How can a small protein hold on to a surface made largely of loops, where charged side chains crowd around small nonpolar patches? Covering a charge costs it favorable contact with water, so a binder must offer polar partners while also fitting the patches between them. Here the surface belongs to PurQ, a subunit of phosphoribosylformylglycinamidine synthase from Leptospiraceae, and the binder is a helical minibinder of 63 residues.

Target sequence: MSALRAGIVTFPGSNCDRDIHTVLRDFFDFKTDLLWHDRPIADERSYDLLVVPGGFSYGDYLRCGAIARFSPAMQSVVAHAQRGGAVLGICNGFQILCEARLLPGALIRNRGLLHLAKDVTLVAGNSPLFQDLKGQYRIPVSHSEGNFRADDETLKRLEGEGRVALRYLNNPNGSINDIAGILSENGRVLGMMPHPERATDQRNGKTDGRAILEAYLKTLAVAV

Starting binder: GLTEKEKKRLATLEKQAVMLVIEMGYYSRTHADSPYILAELIRVTMEEYDKFMKEIKELLAKA

Predicted structure:
Amino acid sequence: MSALRAGIVTFPGSNCDRDIHTVLRDFFDFKTDLLWHDRPIADERSYDLLVVPGGFSYGDYLRCGAIARFSPAMQSVVAHAQRGGAVLGICNGFQILCEARLLPGALIRNRGLLHLAKDVTLVAGNSPLFQDLKGQYRIPVSHSEGNFRADDETLKRLEGEGRVALRYLNNPNGSINDIAGILSENGRVLGMMPHPERATDQRNGKTDGRAILEAYLKTLAVAV
Amino acid sequence: GLTEKEKKRLATLEKQAVMLVIEMGYYSRTHADSPYILAELIRVTMEEYDKFMKEIKELLAKA
Repeated sequence: MSALRAGIVTFPGSNCDRDIHTVLRDFFDFKTDLLWHDRPIADERSYDLLVVPGGFSYGDYLRCGAIARFSPAMQSVVAHAQRGGAVLGICNGFQILCEARLLPGALIRNRGLLHLAKDVTLVAGNSPLFQDLKGQYRIPVSHSEGNFRADDETLKRLEGEGRVALRYLNNPNGSINDIAGILSENGRVLGMMPHPERATDQRNGKTDGRAILEAYLKTLAVAV
Repeated sequence: GLTEKEKKRLATLEKQAVMLVIEMGYYSRTHADSPYILAELIRVTMEEYDKFMKEIKELLAKA
């Protein structure tokens, strides 16, 4: 049985690409490639998952998601998602997915304009894919632009179609309806602000991120 | 007059208020074709801007 393949887009100054690379390889048995942002993804159709990690910036005052949207690798990610391929965006990656219109809504400055760097508590949203997440999950956040917003019609669709993957128990940033992560219409594109890849190692006493990632990743192993 | 702490707070607020105006210009370019989401982004950002401007005016009145 062949291992699933994951491609992880790499942007300058990011460390989160290494974290998700290690997690997918070591805890989920993926074959993983690091893919430079400045060129198209060769043979993007061969990946079972493309990941857009966080932890990068193009400047202090610019939304990195809009700038990153134009990178050659992101053009390949868009094509992958449009043909029904799976995409995971974490933190900055979620911002990019919204800017690329692969997910609806937008992420703006946190309420009160505070930078957040702490553990938050997540619960499952209303998605059937996340039904097995019965508890409370402690996951780190590190962001200044995590305030998820959507217009009323978009929000009604997200809620009505079961596309809220995760919610904050104690909302830290002003996201509407406590939304911490959302899914595309076909459920194969996931965007989330918290960093599950930073809560997977028992040596740190923080393993709740494995459960979060497993809930999404198990959908990739199913042939239906 | 303002204390040193109040002077630092005023400088921070002024910088943040400018940042919010820049963000609204950014949203207007990136969401020009999406008027309903653009309206929501502007509304929420203006609420924060108004809060910051209220405190700025209060501090300037003490100066």

All structures and binding effects described here are computed, not measured. Each trial mutates the parent, meaning the best design so far, and is compared with it.

Q: On the binder's second helix, Y36 rests against target D151. True or false: Y36->W strengthens predicted binding.

A: False; predicted binding gets much weaker. No reliable pose emerges, so contacts cannot explain the loss, though the larger ring may fit poorly.

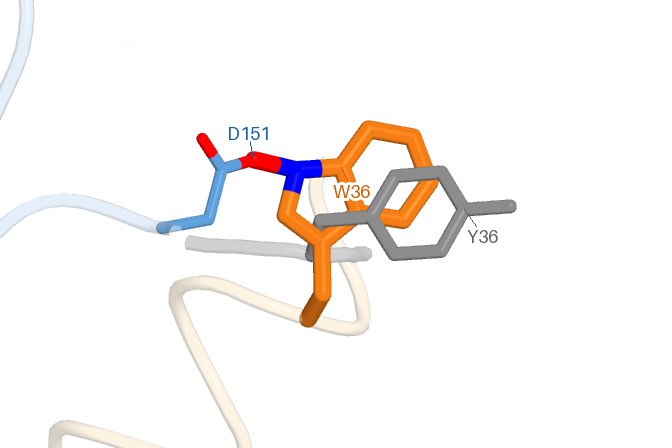
Y36->W near target D151, with the old side chain gray, the new one orange and target residues blue. Each close-up shows one of several predicted models, with close polar atoms joined by dashes; the text goes by what most predictions agree on, which may be fewer bonds.

Q: Y26, on the first helix, lies against target R63 and A66 and hydrogen-bonds to E99. Is Y26->M at least as good as the parent?

A: No, it is predicted to fall short. Its placement is uncertain, but methionine lacks both the ring and the hydroxyl, and either may matter.

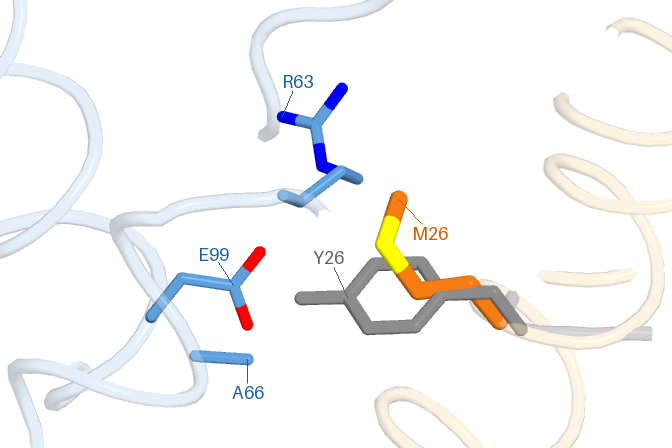
Y26->M laid onto the parent's pose, with target R63, A66 and E99.

Q: T30, late in the first helix, makes a backbone hydrogen bond with target R101. Can T30->D be regarded as beneficial?

A: No, the prediction is that it is detrimental. The variant has no dependable pose; one possibility is that target E99 repels the added negative charge.

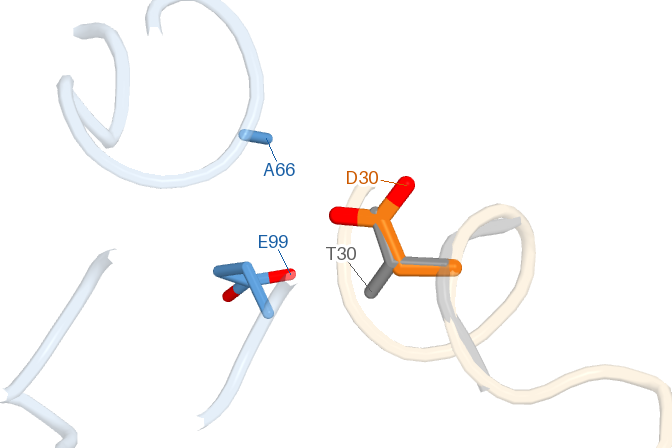
T30->D laid onto the parent's pose, with target A66 and E99.

Q: Binder Y36 still rests against target D151. With Y36->K, would the binder lose grip?

A: No, its modelled grip tightens. Lysine keeps the D151 contact and adds a salt bridge to target E153, suggesting that this acidic patch prefers a flexible positive side chain to a ring. Y36->K is carried forward.

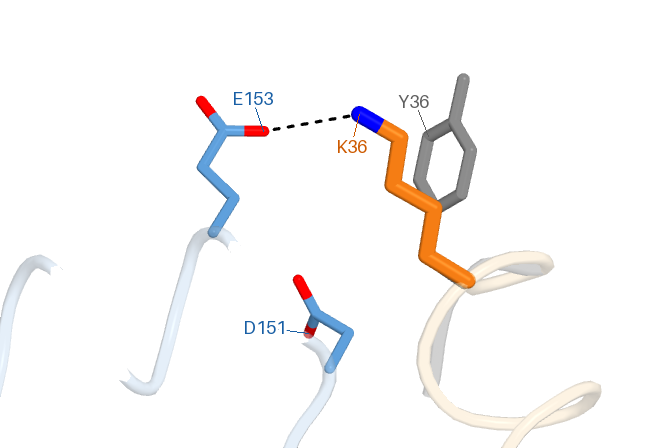
Y36->K with target D151 and E153.

Q: E23, on the first helix, pairs with target R109 but sits near the like charge of E145. True or false: E23->D strengthens predicted binding.

A: True, predicted binding improves. Aspartate forms salt bridges with both R63 and R109 of the target, so the shorter side chain may position its charge better. E23->D joins the parent.

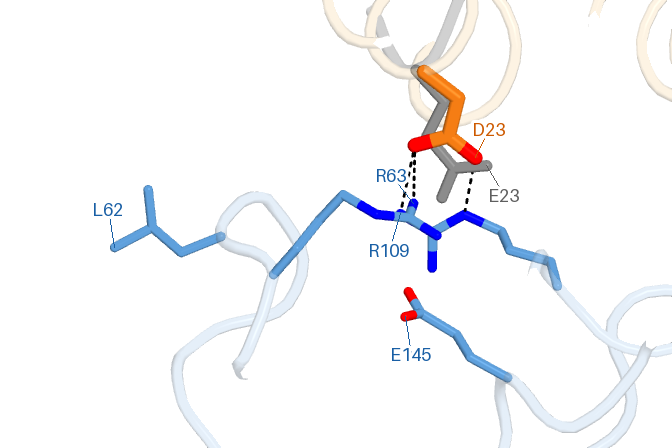
E23->D with target R63, R109 and E145.

Q: S34, in the binder's loop, only grazes target R101. Does S34->E meet the bar set by the parent?

A: Yes, it roughly matches it in the prediction. Glutamate gains a salt bridge to R101, perhaps redundant because binder D33 already supplies one. The parent stays.

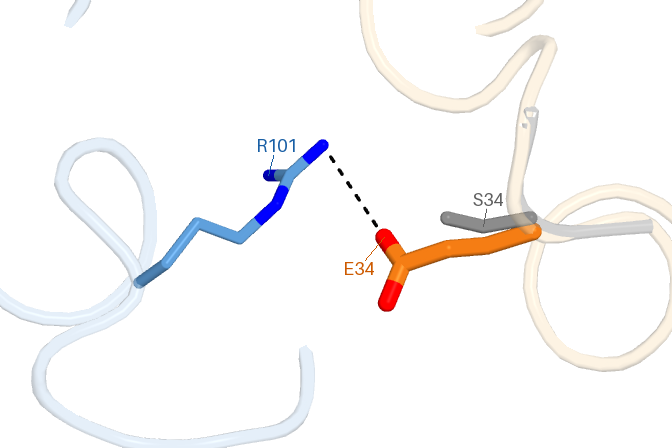
S34->E with target R101.

Q: L41, on the second helix, nestles against target A106 and R149. Is L41->F beneficial for engaging the target?

A: No, it is predicted to be highly detrimental. No convincing pose is found; the rigid ring may be too bulky for the space leucine fills.

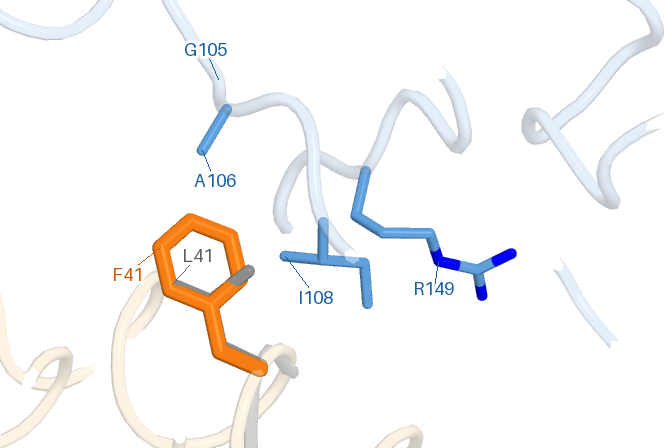
L41->F with target G105, A106, I108 and R149.

Q: M19, on the first helix, touches target Y61 and R109. Would M19->E loosen the binder's grip?

A: No, its computed grip stays about the same. Glutamate gains a salt bridge to R109 but gives up methionine's packing, plausibly an even trade. The parent keeps M19.

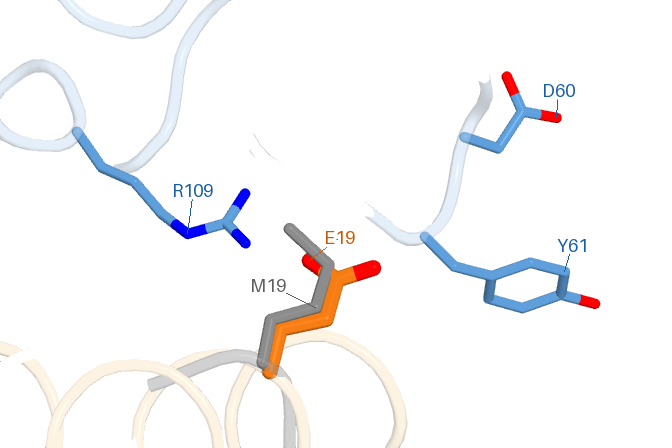
M19->E with target D60, Y61 and R109.

Q: E48, on the second helix, hydrogen-bonds to the backbone of target G112 and touches L113. True or false: E48->D strengthens predicted binding.

A: False; predicted binding is essentially unchanged. Aspartate keeps both contacts, and it and binder E47 gain salt bridges to target R111. Binder V44 and F52 also gain packing, so the contacts leave the tie unexplained. E48 stays.

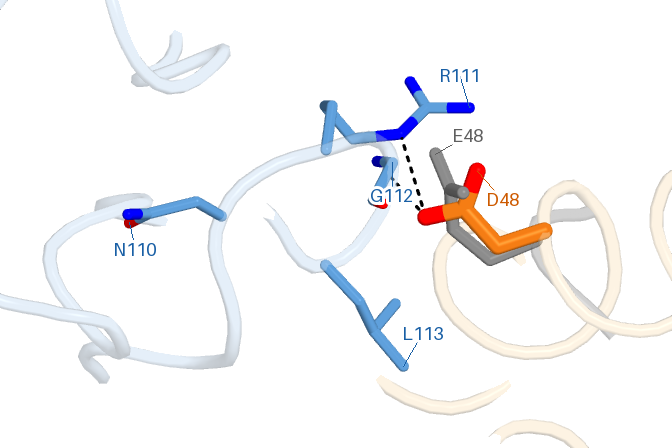
E48->D with target R111, G112 and L113.

Q: V44, on the second helix, sits against target I108. Is V44->I at least as good as the parent?

A: No, its predicted binding falls short. Isoleucine contacts target R149 instead of I108, which suggests that even an extra methyl group disturbs the fit.

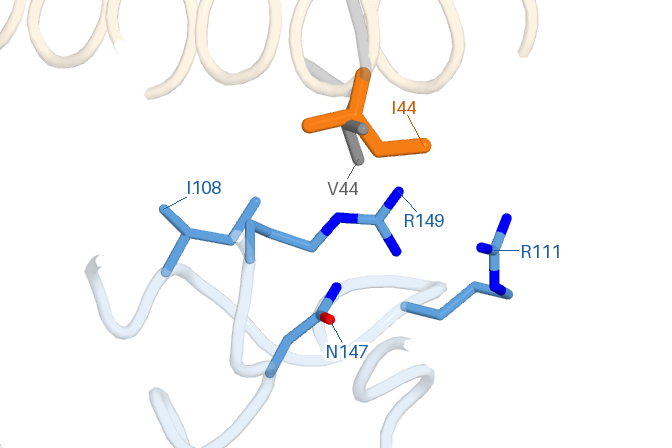
V44->I with target I108, R111, N147 and R149.

Q: Binder Y26 engages target R63, A66 and E99, while F52, on the second helix, touches target L113. Are Y26->R and F52->V beneficial together?

A: No, the pair is computed to be strongly detrimental. The binder adopts a different pose, and neither new residue holds a steady contact. Arginine might be repelled by R63, but this trial cannot separate the two mutations.

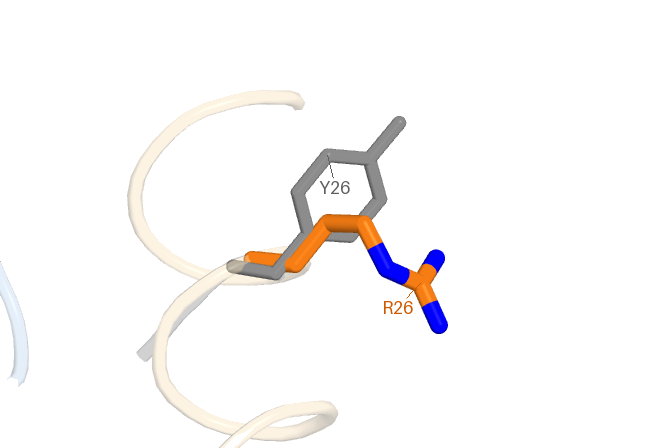
Y26->R, with the parent laid onto the new pose and no target residue close enough to draw.

Q: H31, at the end of the first helix, only brushes target R101 and A106. With H31->W, would the binder lose grip?

A: No, its grip is expected to tighten. Tryptophan presses against target E99, R101 and A106, and binder T30 gains contact with E99. The broad ring probably fills space that histidine leaves open. H31->W is carried forward.

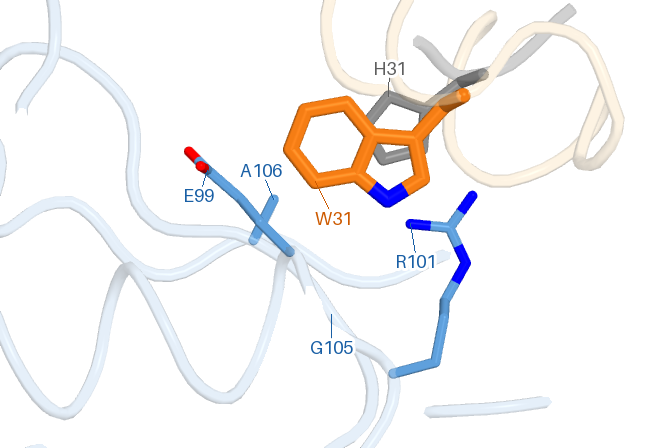
H31->W with target E99, R101, G105 and A106.

Q: On the second helix, I37 touches target A150 and F52 touches target L113. True or false: I37->L with F52->V strengthens predicted binding.

A: True, predicted binding improves. Leucine reaches target G105 as well as A150, while valine scarcely meets L113 and binder T30 loses its E99 contact. Better packing at position 37 may outweigh those losses, but neither mutation is tested alone. Both enter the parent.

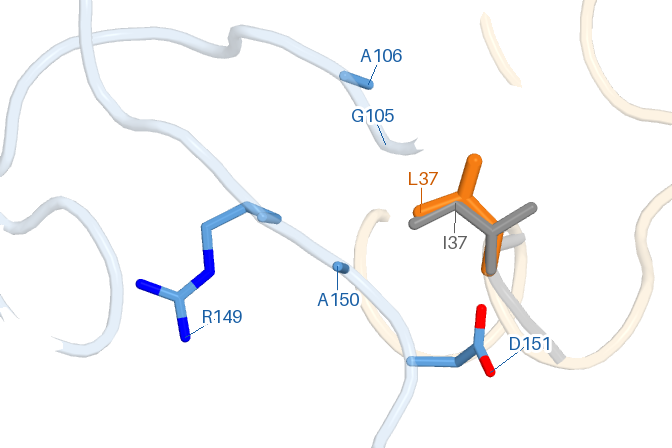
I37->L with target G105, A106, R149, A150 and D151.

Q: D33, in the binder's loop, forms a salt bridge with target R101. Does D33->E meet the parent's standard?

A: Yes, the two are predicted to be about equal. Glutamate makes no lasting target contact, so this bridge may contribute little. The parent keeps D33.

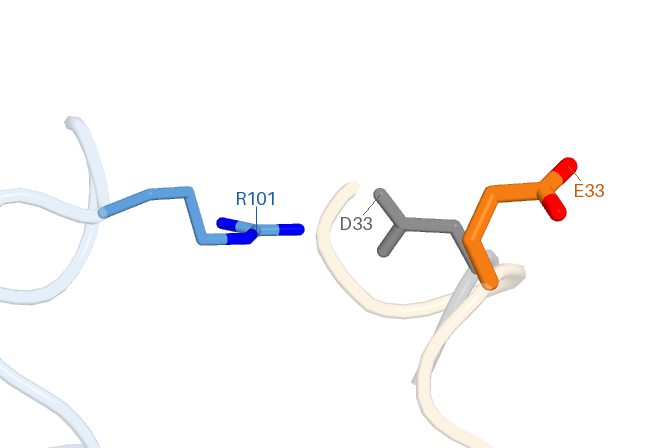
D33->E with target R101.

Q: Binder D33 pairs with target R101, and R43, on the second helix, sits near the like charge of target R149. Can D33->H with R43->P be regarded as beneficial?

A: No, the modelled effect is detrimental. Histidine touches and hydrogen-bonds to R101, while proline has no stable target contact. Binder T30 and W31 lose their R101 contacts, although K15 gains packing against target D60 and Y61, and binder V18 against Y61. Proline may distort the helix, but the blame cannot be assigned to either mutation alone.

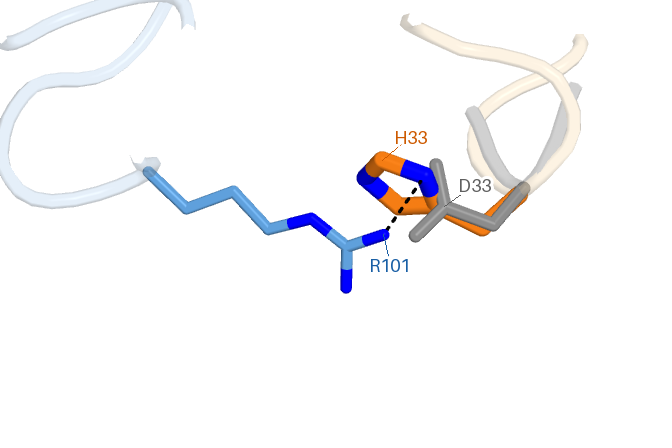
D33->H with target R101.

Q: E40, on the second helix, forms a salt bridge with target R149. Would E40->S loosen the binder's grip?

A: No, its predicted grip is about the same. Serine only skims target A150, and both the R149 bridge and the one from binder K36 to target E153 disappear. The contacts do not explain why this costs so little. The parent stays.

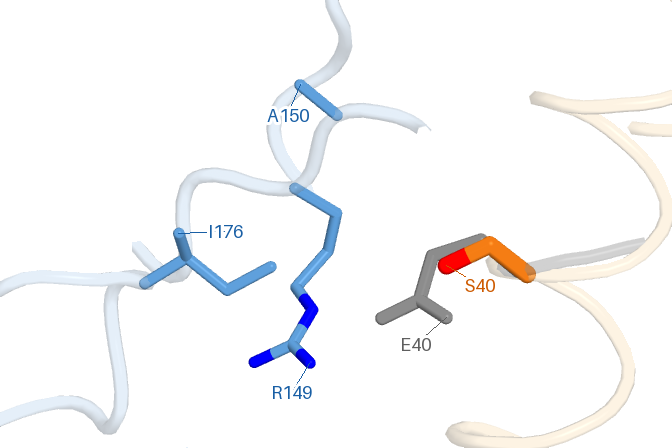
E40->S with target R149, A150 and I176.

The best design overall carries E23->D, H31->W, Y36->K, I37->L and F52->V. It is predicted to bind far better than the start, with a confidently modelled interface.

Final binder: GLTEKEKKRLATLEKQAVMLVIDMGYYSRTWADSPKLLAELIRVTMEEYDKVMKEIKELLAKA

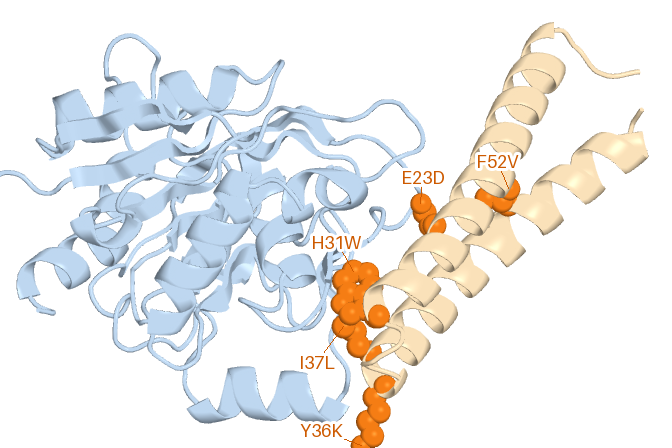
The final complex, with the target pale blue, the binder pale orange and side chains that differ from the start as orange spheres.

On the binder's first helix, the predictions favor a short acid at 23 beside target R109, tyrosine at 26 against target R63, A66 and E99, and tryptophan at 31 against target E99, R101 and A106. On the second, they favor lysine at 36 by the target's acidic D151 and E153, followed by modestly sized aliphatic side chains: leucine at 37 (tested only alongside valine at 52), leucine at 41 and valine at 44.

They argue against extra bulk at binder positions 41 and 44, tryptophan at 36, aspartate at 30, replacing Y26 and, less certainly, proline within the second helix. Salt bridges added at 19, 34 or 48, or removed at 33 or 40, make little predicted difference. Charged as this site is, it appears to reward side chains that fit more than it rewards additional charge pairs.